# Editing a minibinder against a DUF1643 domain-containing protein

The target was a DUF1643 domain-containing protein from Fusobacterium nucleatum.

Target sequence: MKNKLEIDPTILKIKKIVEKRNYDGWIMLNLYAQVTPEPNELHKNEDFDIYLHKKNINIIKEILKNYPNVDILACWGNLINKRDYLKKVCLKEIFEVTKNRWVHIGSLTKKGNPRHPLYASIDANLEIFNIENYIENL

Starting binder sequence: MSSYLFFLSLFFSSFSGNAIVILLKSKDLEPALKLLRAILRIQGRDITDEEFERMLGPVDSAEESVKEELREEFREFREEFREER

Here is the predicted structure of the unmutated complex.
């Protein structure tokens, strides 16, 4: 197993972004809970694991039950397009189980995606992310 | 000002383009600890003491008693997980 538990640059960047604002902590989750550091290793569409996905959704629901007053930072970048299910199944269902405010940092990418933390300025504002419009235009 | 930072990417890839971040407005870590245990059980992963300590590192200013409670819960999880194998 790779040392995926070591602090990685994305986590360090999120820590810096969050520390500059008025939050008490954060939890980073994946749209699809497959354990892999490589986008090319993501399950192909025919190998999508519905049980893994549903477990991820159940975890998110439990988090929101225990922490109902949270904001959701969208930060998946353009790589969300790597697999169709990331948008059309995973993100869509995550949106369906949330009623929270969604935000993104800085500007959207040219393709209309919220920026990945590594490519965002820690000094940029958190802006309201119109998740409803984003989902409708998938 | 944020005194407590908690992250939970233990079983999730640091894969860019696949993340959302739940921004907490609560200093109560106990629900998050219970969720961590549930995630570890679901993933079936054997996590070393060193890996666990690195997870605790981002929990800024956390009281040492809180960190010790986390270590004890982790030891209980690891013993239970190894016995199930």
């Amino acid at each position: 197993m790779k040392n995926k538990l070591e602090i990685d640059p994305t986590i360090l960047k999120i820590k810096k972004i969050v520390e500059k604002r008025n939050y008490d902590g954060w939890i980073m989750l994946n749209l699809y809970a497959q354990v892999t550091p490589e986008p090319n290793e993501l399950h192909k569409n025919e190998d999508f694991d519905i049980y893994l996905h549903k477990k991820n959704i159940n975890i998110i629901k439990e988090i929101l039950k225990n922490y109902p007053n949270v904001d959701i930072l969208a930060c998946w970048g353009n790589l969300i397009n790597k697999r169709d299910y990331l948008k059309k199944v995973c993100l869509k269902e995550i949106f369906e189980v949330t009623k929270n405010r969604w935000v993104h940092i800085g500007s959207l990418t040219k393709k209309g995606n919220p920026r990945h933390p590594l490519y965002a300025s820690i000094d940029a504002n958190l802006e309201i992310f119109n998740i409803e419009n984003y989902i409708e235009n998938l | 000002m944020s005194s407590y930072l908690f992250f939970l990417s233990l079983f999730f890839s640091s894969f860019s383009g696949n993340a959302i971040v739940i921004l907490l407005k609560s200093k109560d870590l106990e629900p998050a600890l219970k969720l961590l245990r549930a995630i570890l059980r679901i993933q079936g992963r054997d996590i070393t003491d060193e890996e666990f300590e690195r997870m605790l590192g981002p929990v800024d200013s956390a009281e040492e008693s809180v960190k010790e409670e986390l270590r004890e819960e982790f030891r209980e999880f690891r013993e239970e997980f190894r016995e199930e194998r």

All structures and outcomes here were computed predictions of the interface, not measurements.

## Trial 1: K25S, D28Y, I39V

The starting binder served as the first parent sequence, the design to beat. Its loop residue K25 lay against target Y23 and formed a salt bridge with target D71, D28's backbone hydrogen-bonded to target Y67, and I39, in the first helix, touched target I59.

Predicted affinity was far lower, and the edits were dropped. No reliable binding arrangement emerged, so contacts could not explain the loss.

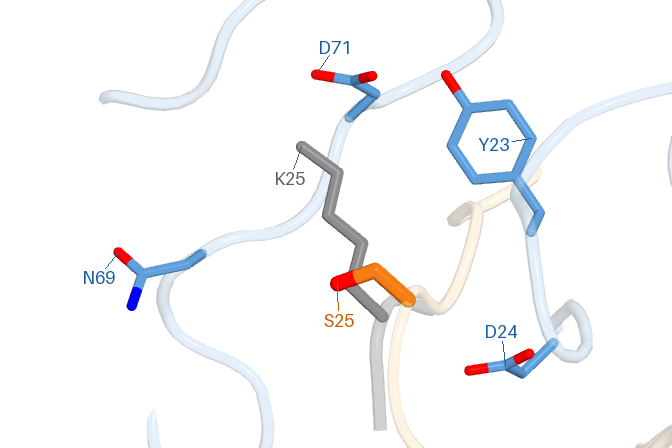
K25S near target Y23, D24, N69 and D71, with the old side chain gray, the new one orange and target residues blue. Throughout, dashed lines are the polar contacts of just the one model drawn; the text goes by what most predictions agree on, which may be fewer bonds.

## Trial 2: I22V

Binder I22, in the second strand, paired its backbone with target I27 and nestled against target L29, I63 and V70.

Predicted affinity hardly moved, so the parent sequence stayed. Valine lost target L29 but kept the other partners, suggesting that a slightly smaller hydrophobic residue sufficed.

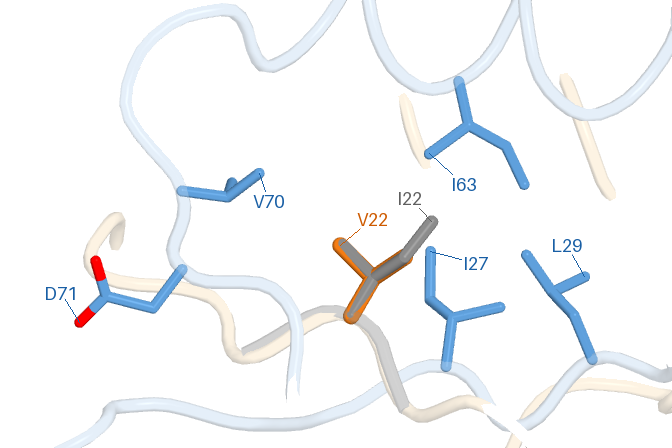
I22V among target I27, L29, I63 and V70.

## Trial 3: Y4F, F15Y, K27E

In the binder's loops, Y4 grazed target D24 and G25, F15 rested on target P39 and L42, and K27 formed a salt bridge with target D24.

The combination had lower predicted affinity and was discarded. Binder F4 remained peripheral, Y15 left its predecessor's hydrophobic partners, and E27 made no lasting contact. Lost packing or repulsion from target D24 could have contributed.

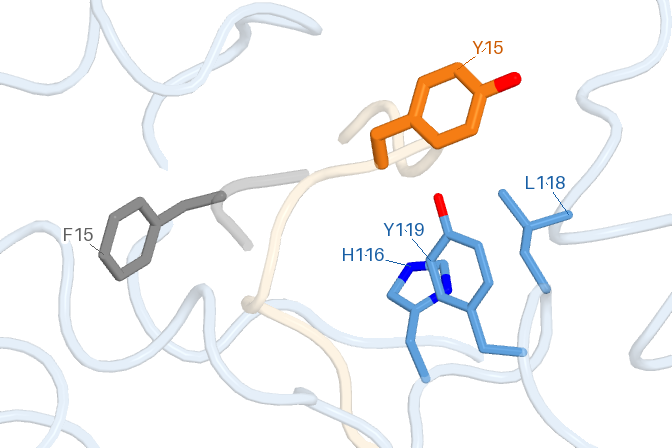
F15Y near target H116, L118 and Y119, with the old binder overlaid on the new pose.

## Trial 4: S13R, A19G

Binder loop residue S13 hydrogen-bonded to the backbone of target T36. In the second strand, A19 touched target M28 and paired with target C75 and W76.

With predicted affinity about the same, neither edit was kept. Arginine only brushed the target, while glycine preserved the backbone pairing, which perhaps mattered more than alanine's methyl group.

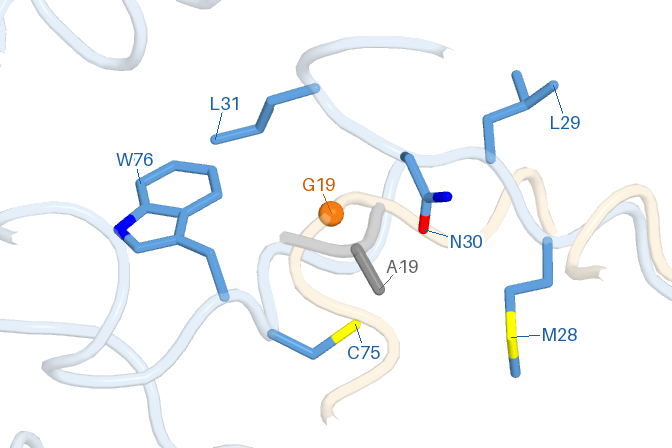
A19G beside target M28, C75 and W76.

## Trial 5: F7L, S13H, E51V

Binder F7, in the first strand, contacted target I11 and W26. S13 bonded to target T36, and E51, in the second helix, skimmed target L5.

Predicted affinity was essentially unchanged, and the parent sequence stood. Leucine found target I27, histidine grazed target D8, and valine had no stable partner. The serine's hydrogen bond again appeared dispensable.

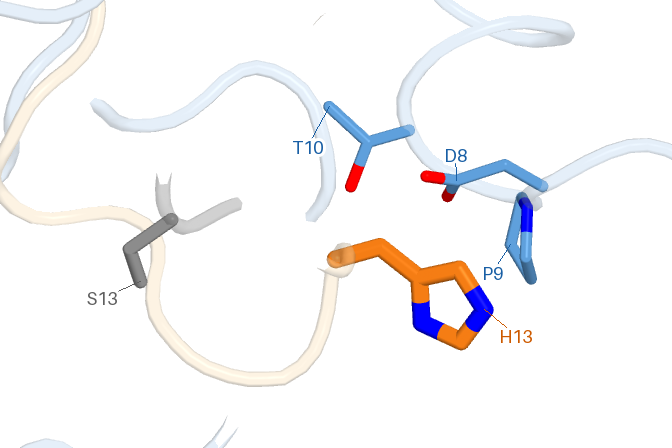
S13H near target D8, P9 and T10, with the old binder overlaid on the new pose.

## Trial 6: G17L, V21F, K25H

Binder loop residue G17 lightly touched target W76, L79 and I80. Strand residue V21 sat among target I14, W26, M28 and L73, and K25 met target Y23 and D71.

The edits left predicted affinity similar and were not retained. Leucine reached target T36, P37 and P39, and phenylalanine added target I11 and C75. Losing the lysine's salt bridge and binder F15's packing may have offset these additions.

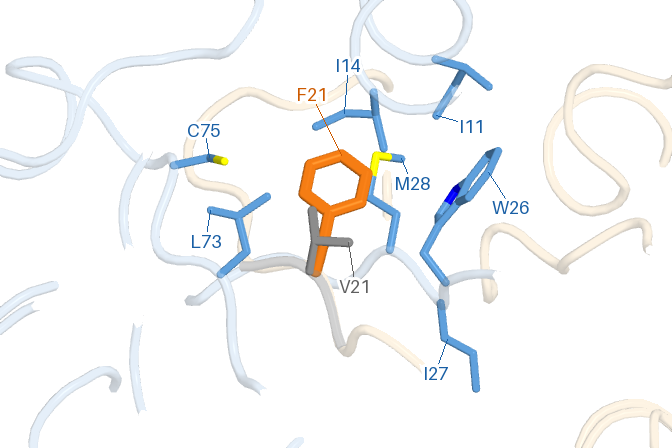
V21F among target I11, I14, W26, M28, L73 and C75.

## Trial 7: F11D

Binder F11, in the loop after the first strand, leaned on target V35.

Predicted affinity was higher, and F11D entered the parent sequence. Aspartate lay against target M28 and N30 and hydrogen-bonded to N30, while binder F6 gained a backbone bond to target D24. A short polar side chain probably anchored this loop better than the ring had.

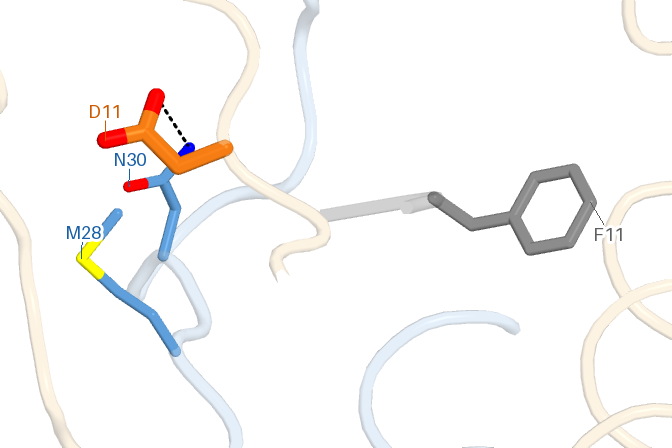
F11D beside target M28 and N30, with the old binder overlaid on the new pose.

## Trial 8: A19I, L24I, K25R

Binder A19 paired with target C75 and W76. At the strand's other end, L24 paired with target D24 and G25 and touched target W26, I27 and Y67. K25 bridged to target D71 but also lay near the positively charged target R101.

All three edits were carried forward, because predicted affinity was higher. Binder I19 added side-chain contacts with target M28, L29, C75, H116 and P117, and I24 kept leucine's partners. R25 exchanged the salt bridge for hydrogen bonds to the backbone of target R21 and N22. Fuller hydrophobic packing and arginine's reach were both plausible contributors, though neither was isolated.

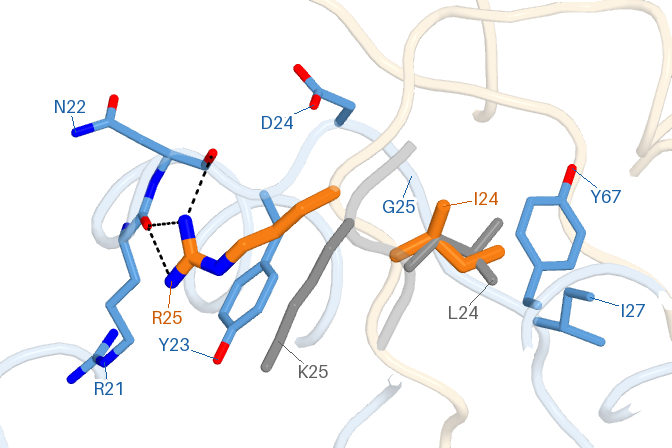
L24I and K25R near target R21, N22, Y23, D24 and Y67.

## Trial 9: F7Y, S26D, P31K

Binder F7 now touched target I27 and paired with target M28. The backbone of loop residue S26 bonded to target D24, and P31, in the first helix, rested on target Y67.

No clear change in predicted affinity followed, and the edits were set aside. Tyrosine met target W26, while aspartate and lysine preserved the old interactions, which may explain the tolerance.

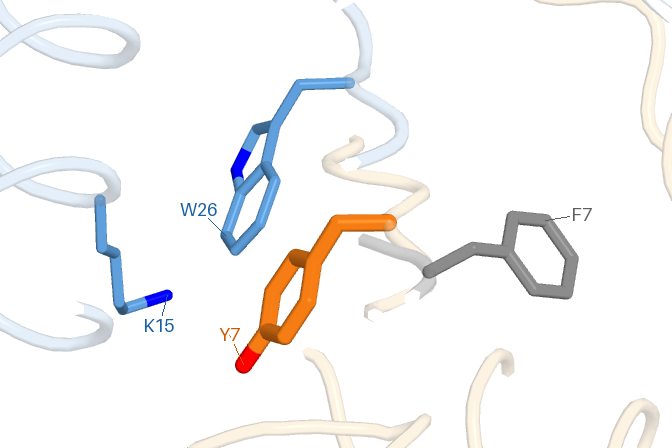
F7Y near target K15 and W26, with the old binder overlaid on the new pose.

## Trial 10: G17D, K27N, L35F

Binder G17 grazed target L79 and H116, and K27 touched target D24. L35, in the first helix, fitted against target E62, I63, N66 and Y67.

This variant was rejected with much lower predicted affinity. Aspartate gained a backbone bond to target N30, and asparagine nearly lost target D24. Phenylalanine touched only target I27 and I63, while binder I22 lost its packing against target I27 and I72. The ring may have crowded the strand, although the other edits could share the blame.

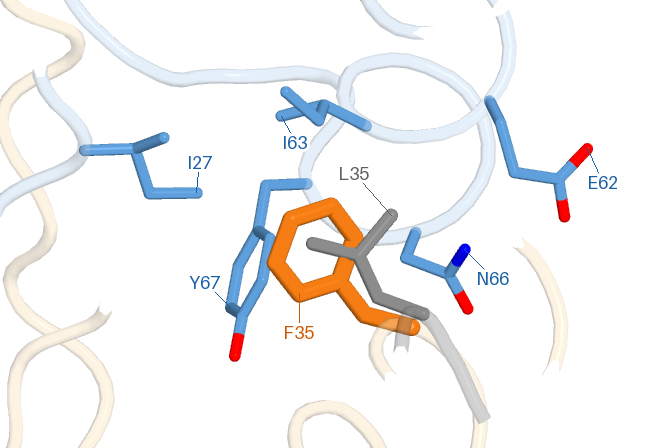
L35F among target I27, E62, I63, N66 and Y67.

## Trial 11: I20V, L23I, L35H

In the binder's second strand, I20 contacted target L29, I72, W76 and W102, and L23 touched target Y23 and L73. L35 lay against the target helix around I63.

Predicted affinity came out far lower, leaving the parent sequence in place. The binder shifted, and valine lost target I72 and W76. Isoleucine added target V18 and histidine hydrogen-bonded to target N66, but these gains apparently could not replace the original hydrophobic fit.

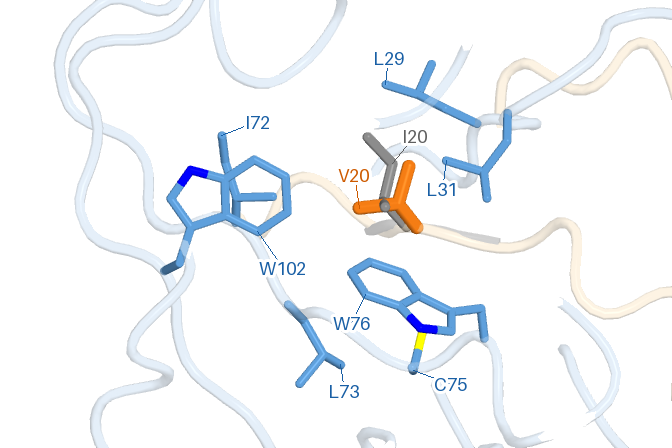
I20V among target L29, L31, I72, W76 and W102.

## Trial 12: S9N, I39Q

Binder S9, in the first strand, made glancing contact with target M28, N30, A33 and N56, while I39 touched target I59.

The pair gave sharply lower predicted affinity and was dropped. Asparagine settled against target M28 and glutamine still reached target I59, so these contacts explained little. A polar amide may have been a poor partner for that hydrophobic isoleucine.

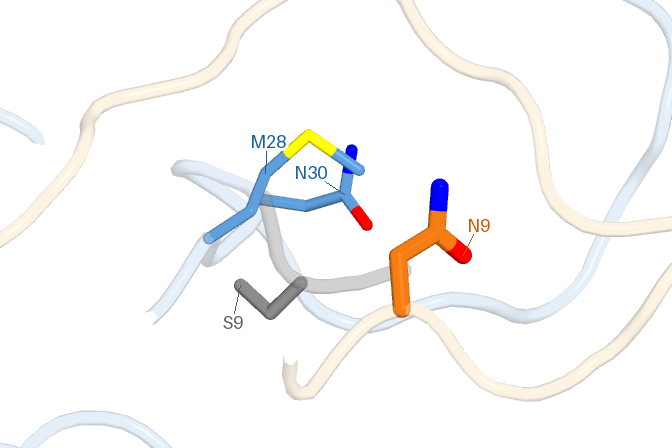
S9N beside target M28 and N30, with the old binder overlaid on the new pose.

## Trial 13: F15W, L23K, R25A

Binder F15 brushed target N30 and T36. L23 touched target Y23 and L73 and paired with target D71, and R25 bonded to target R21 and N22.

Predicted affinity was much lower, and nothing was kept. Tryptophan remained marginal, while in a shifted pose binder K23 and A25 paired with target M28 and W26. Putting charge at a hydrophobic site while removing arginine's bonds probably upset the strand's alignment.

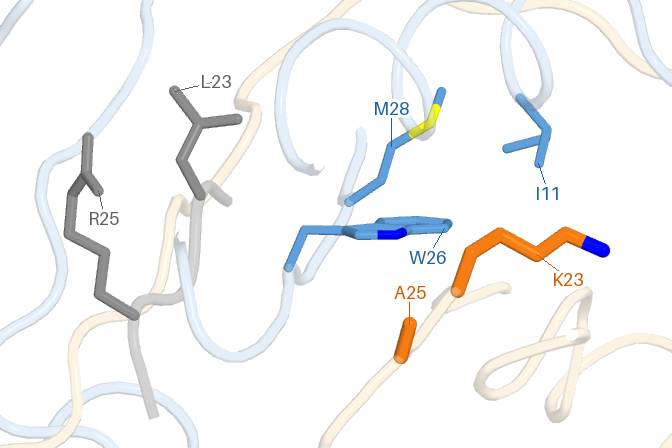
L23K and R25A near target I11, W26 and M28, with the old binder overlaid on the new pose.

## Trial 14: S9M, S26L, P31I

Binder S9 sat loosely near target M28 and N30, S26 bonded to target D24, and P31 touched target Y67.

Far lower predicted affinity ruled out this set. Methionine contacted target M28 and L29, leucine kept the bond, and isoleucine added target I63 and V70. However, the binder moved, and its I19 and I22 lost some packing. The extra bulk may have displaced the second strand.

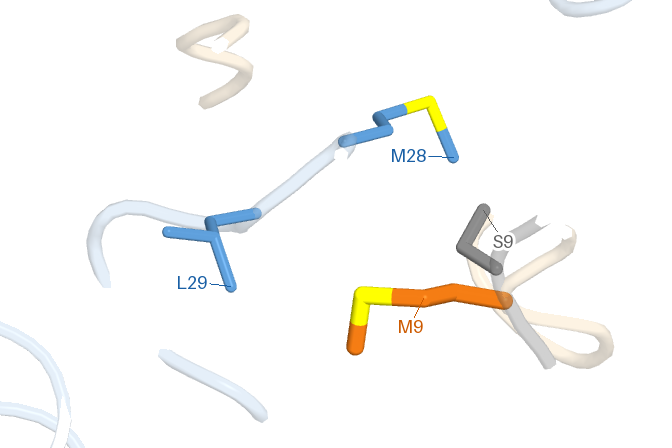
S9M beside target M28 and L29, with the old binder overlaid on the new pose.

## Trial 15: Y4P, L5F

In the binder's N-terminal loop, Y4 lay against target D24 and G25, with a backbone bond to the former. L5 only skimmed target W26 and I27.

Together the edits gave higher predicted affinity and joined the parent sequence. Proline touched target E19, phenylalanine took over the bond to target D24, and binder F6 gained backbone bonds to target D24 and W26. The pair likely helped the first strand line up with the target's.

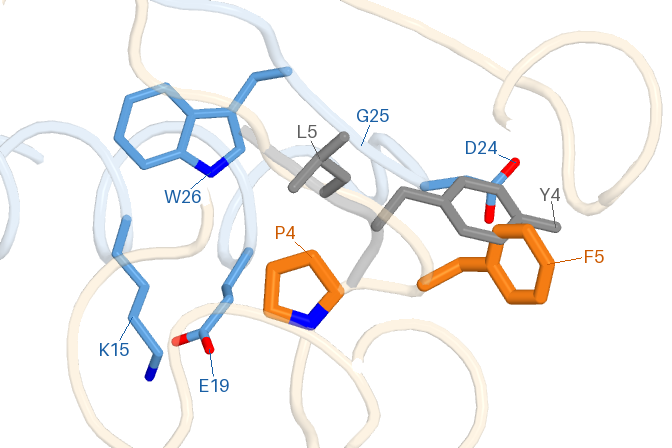
Y4P and L5F near target E19, D24 and W26, with the old binder overlaid on the new pose.

## Trial 16: E53D

Binder E53, in the second helix, made only faint contact with target L5.

Predicted affinity was far lower, so glutamate stayed. Aspartate had no persistent partner, and binder D11 lost its hydrogen bond to target N30. The contacts did not readily explain so large an effect.

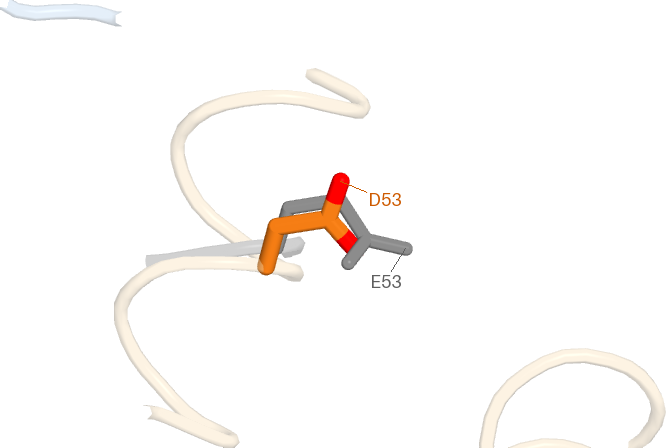
E53D, with no target residue close enough to be drawn.

## Trial 17: I24L, R25K

These edits restored two starting residues. Binder I24 touched target G25, I27 and Y67, and R25 bonded to the backbone of target R21 and N22.

The reversal had lower predicted affinity and was not adopted. Leucine added target W26, and lysine regained the salt bridge to target D71 without making arginine's bonds. Those bonds may have been worth more, but the two edits were not separated.

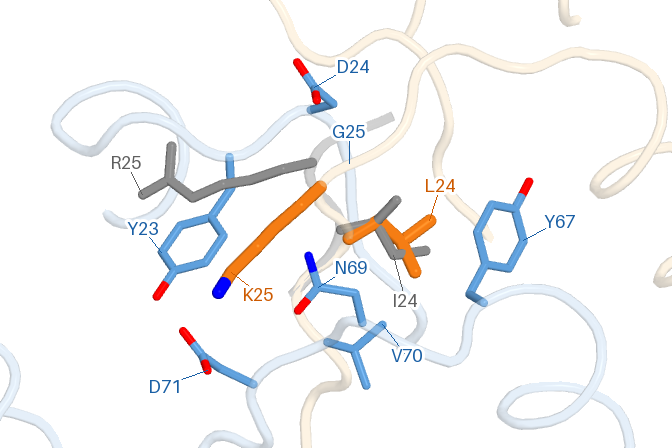
I24L and R25K near target Y23, D24, G25, Y67 and D71.

## Trial 18: I19E

Binder I19 nestled against target M28, C75 and P117 and paired its backbone with target C75 and W76.

Glutamate made predicted affinity much lower and was rejected. It hydrogen-bonded to target H116 but lost target C75 and P117. The new bond probably could not repay the cost of placing a charge in largely hydrophobic surroundings.

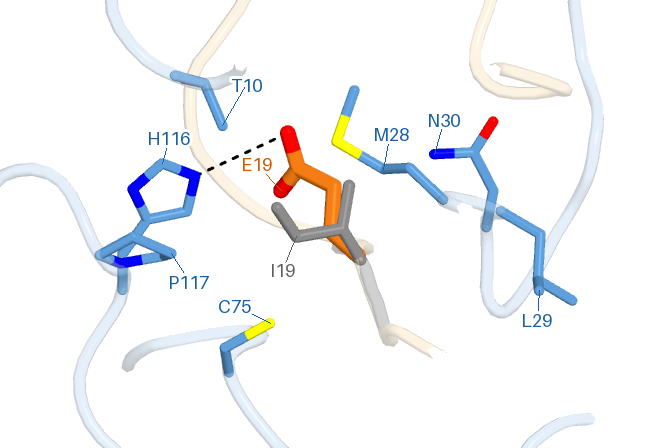
I19E among target M28, C75, H116 and P117.

## The design with Y4P, L5F, F11D, A19I, L24I and K25R

The best design came from trial 15 and included the edits of trials 7 and 8. Its predicted affinity was far higher than the starting binder's, and its interface was modelled confidently.

Final binder sequence: MSSPFFFLSLDFSSFSGNIIVILIRSKDLEPALKLLRAILRIQGRDITDEEFERMLGPVDSAEESVKEELREEFREFREEFREER

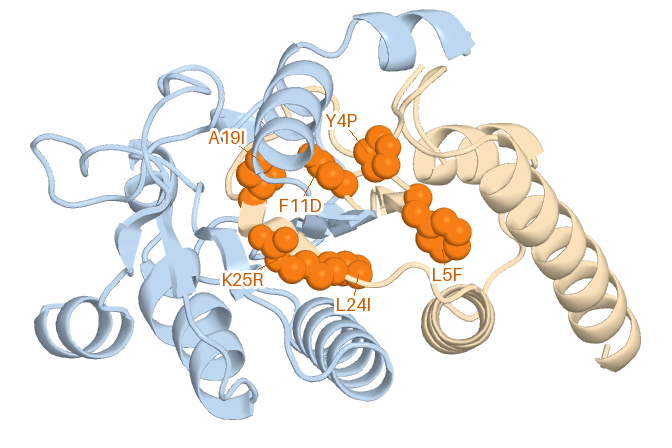
The whole final complex, with the target pale blue, the binder pale orange and side chains that differ from the start as orange spheres.

## What this target wants from a binder

The predictions favored backbone pairing with the target's strands, through binder residues 5 to 10 and 19 to 24. The latter stretch suited hydrophobic side chains: isoleucine at 19, 20 and 24, valine or phenylalanine at 21, isoleucine or valine at 22, and leucine at 23. Alongside it, the aliphatic binder residues L35 and I39 covered the target helix around I59 and I63.

In the binder's loops, the predictions preferred aspartate at 11 for target N30, arginine at 25 (tested together with I24) for the backbone of target R21 and N22, and the pair P4 and F5 near target E19 and D24. Binder positions 7 and 13 tolerated the substitutions tried.

The clearest edits to avoid were I19E and E53D, each of which greatly lowered predicted affinity alone. Larger residues at binder position 9, replacements for L23 or I39, and rings at 35 were also disfavored, though only tested in combinations. New contacts were no guarantee of higher predicted affinity, especially when the second strand lost its packing or alignment.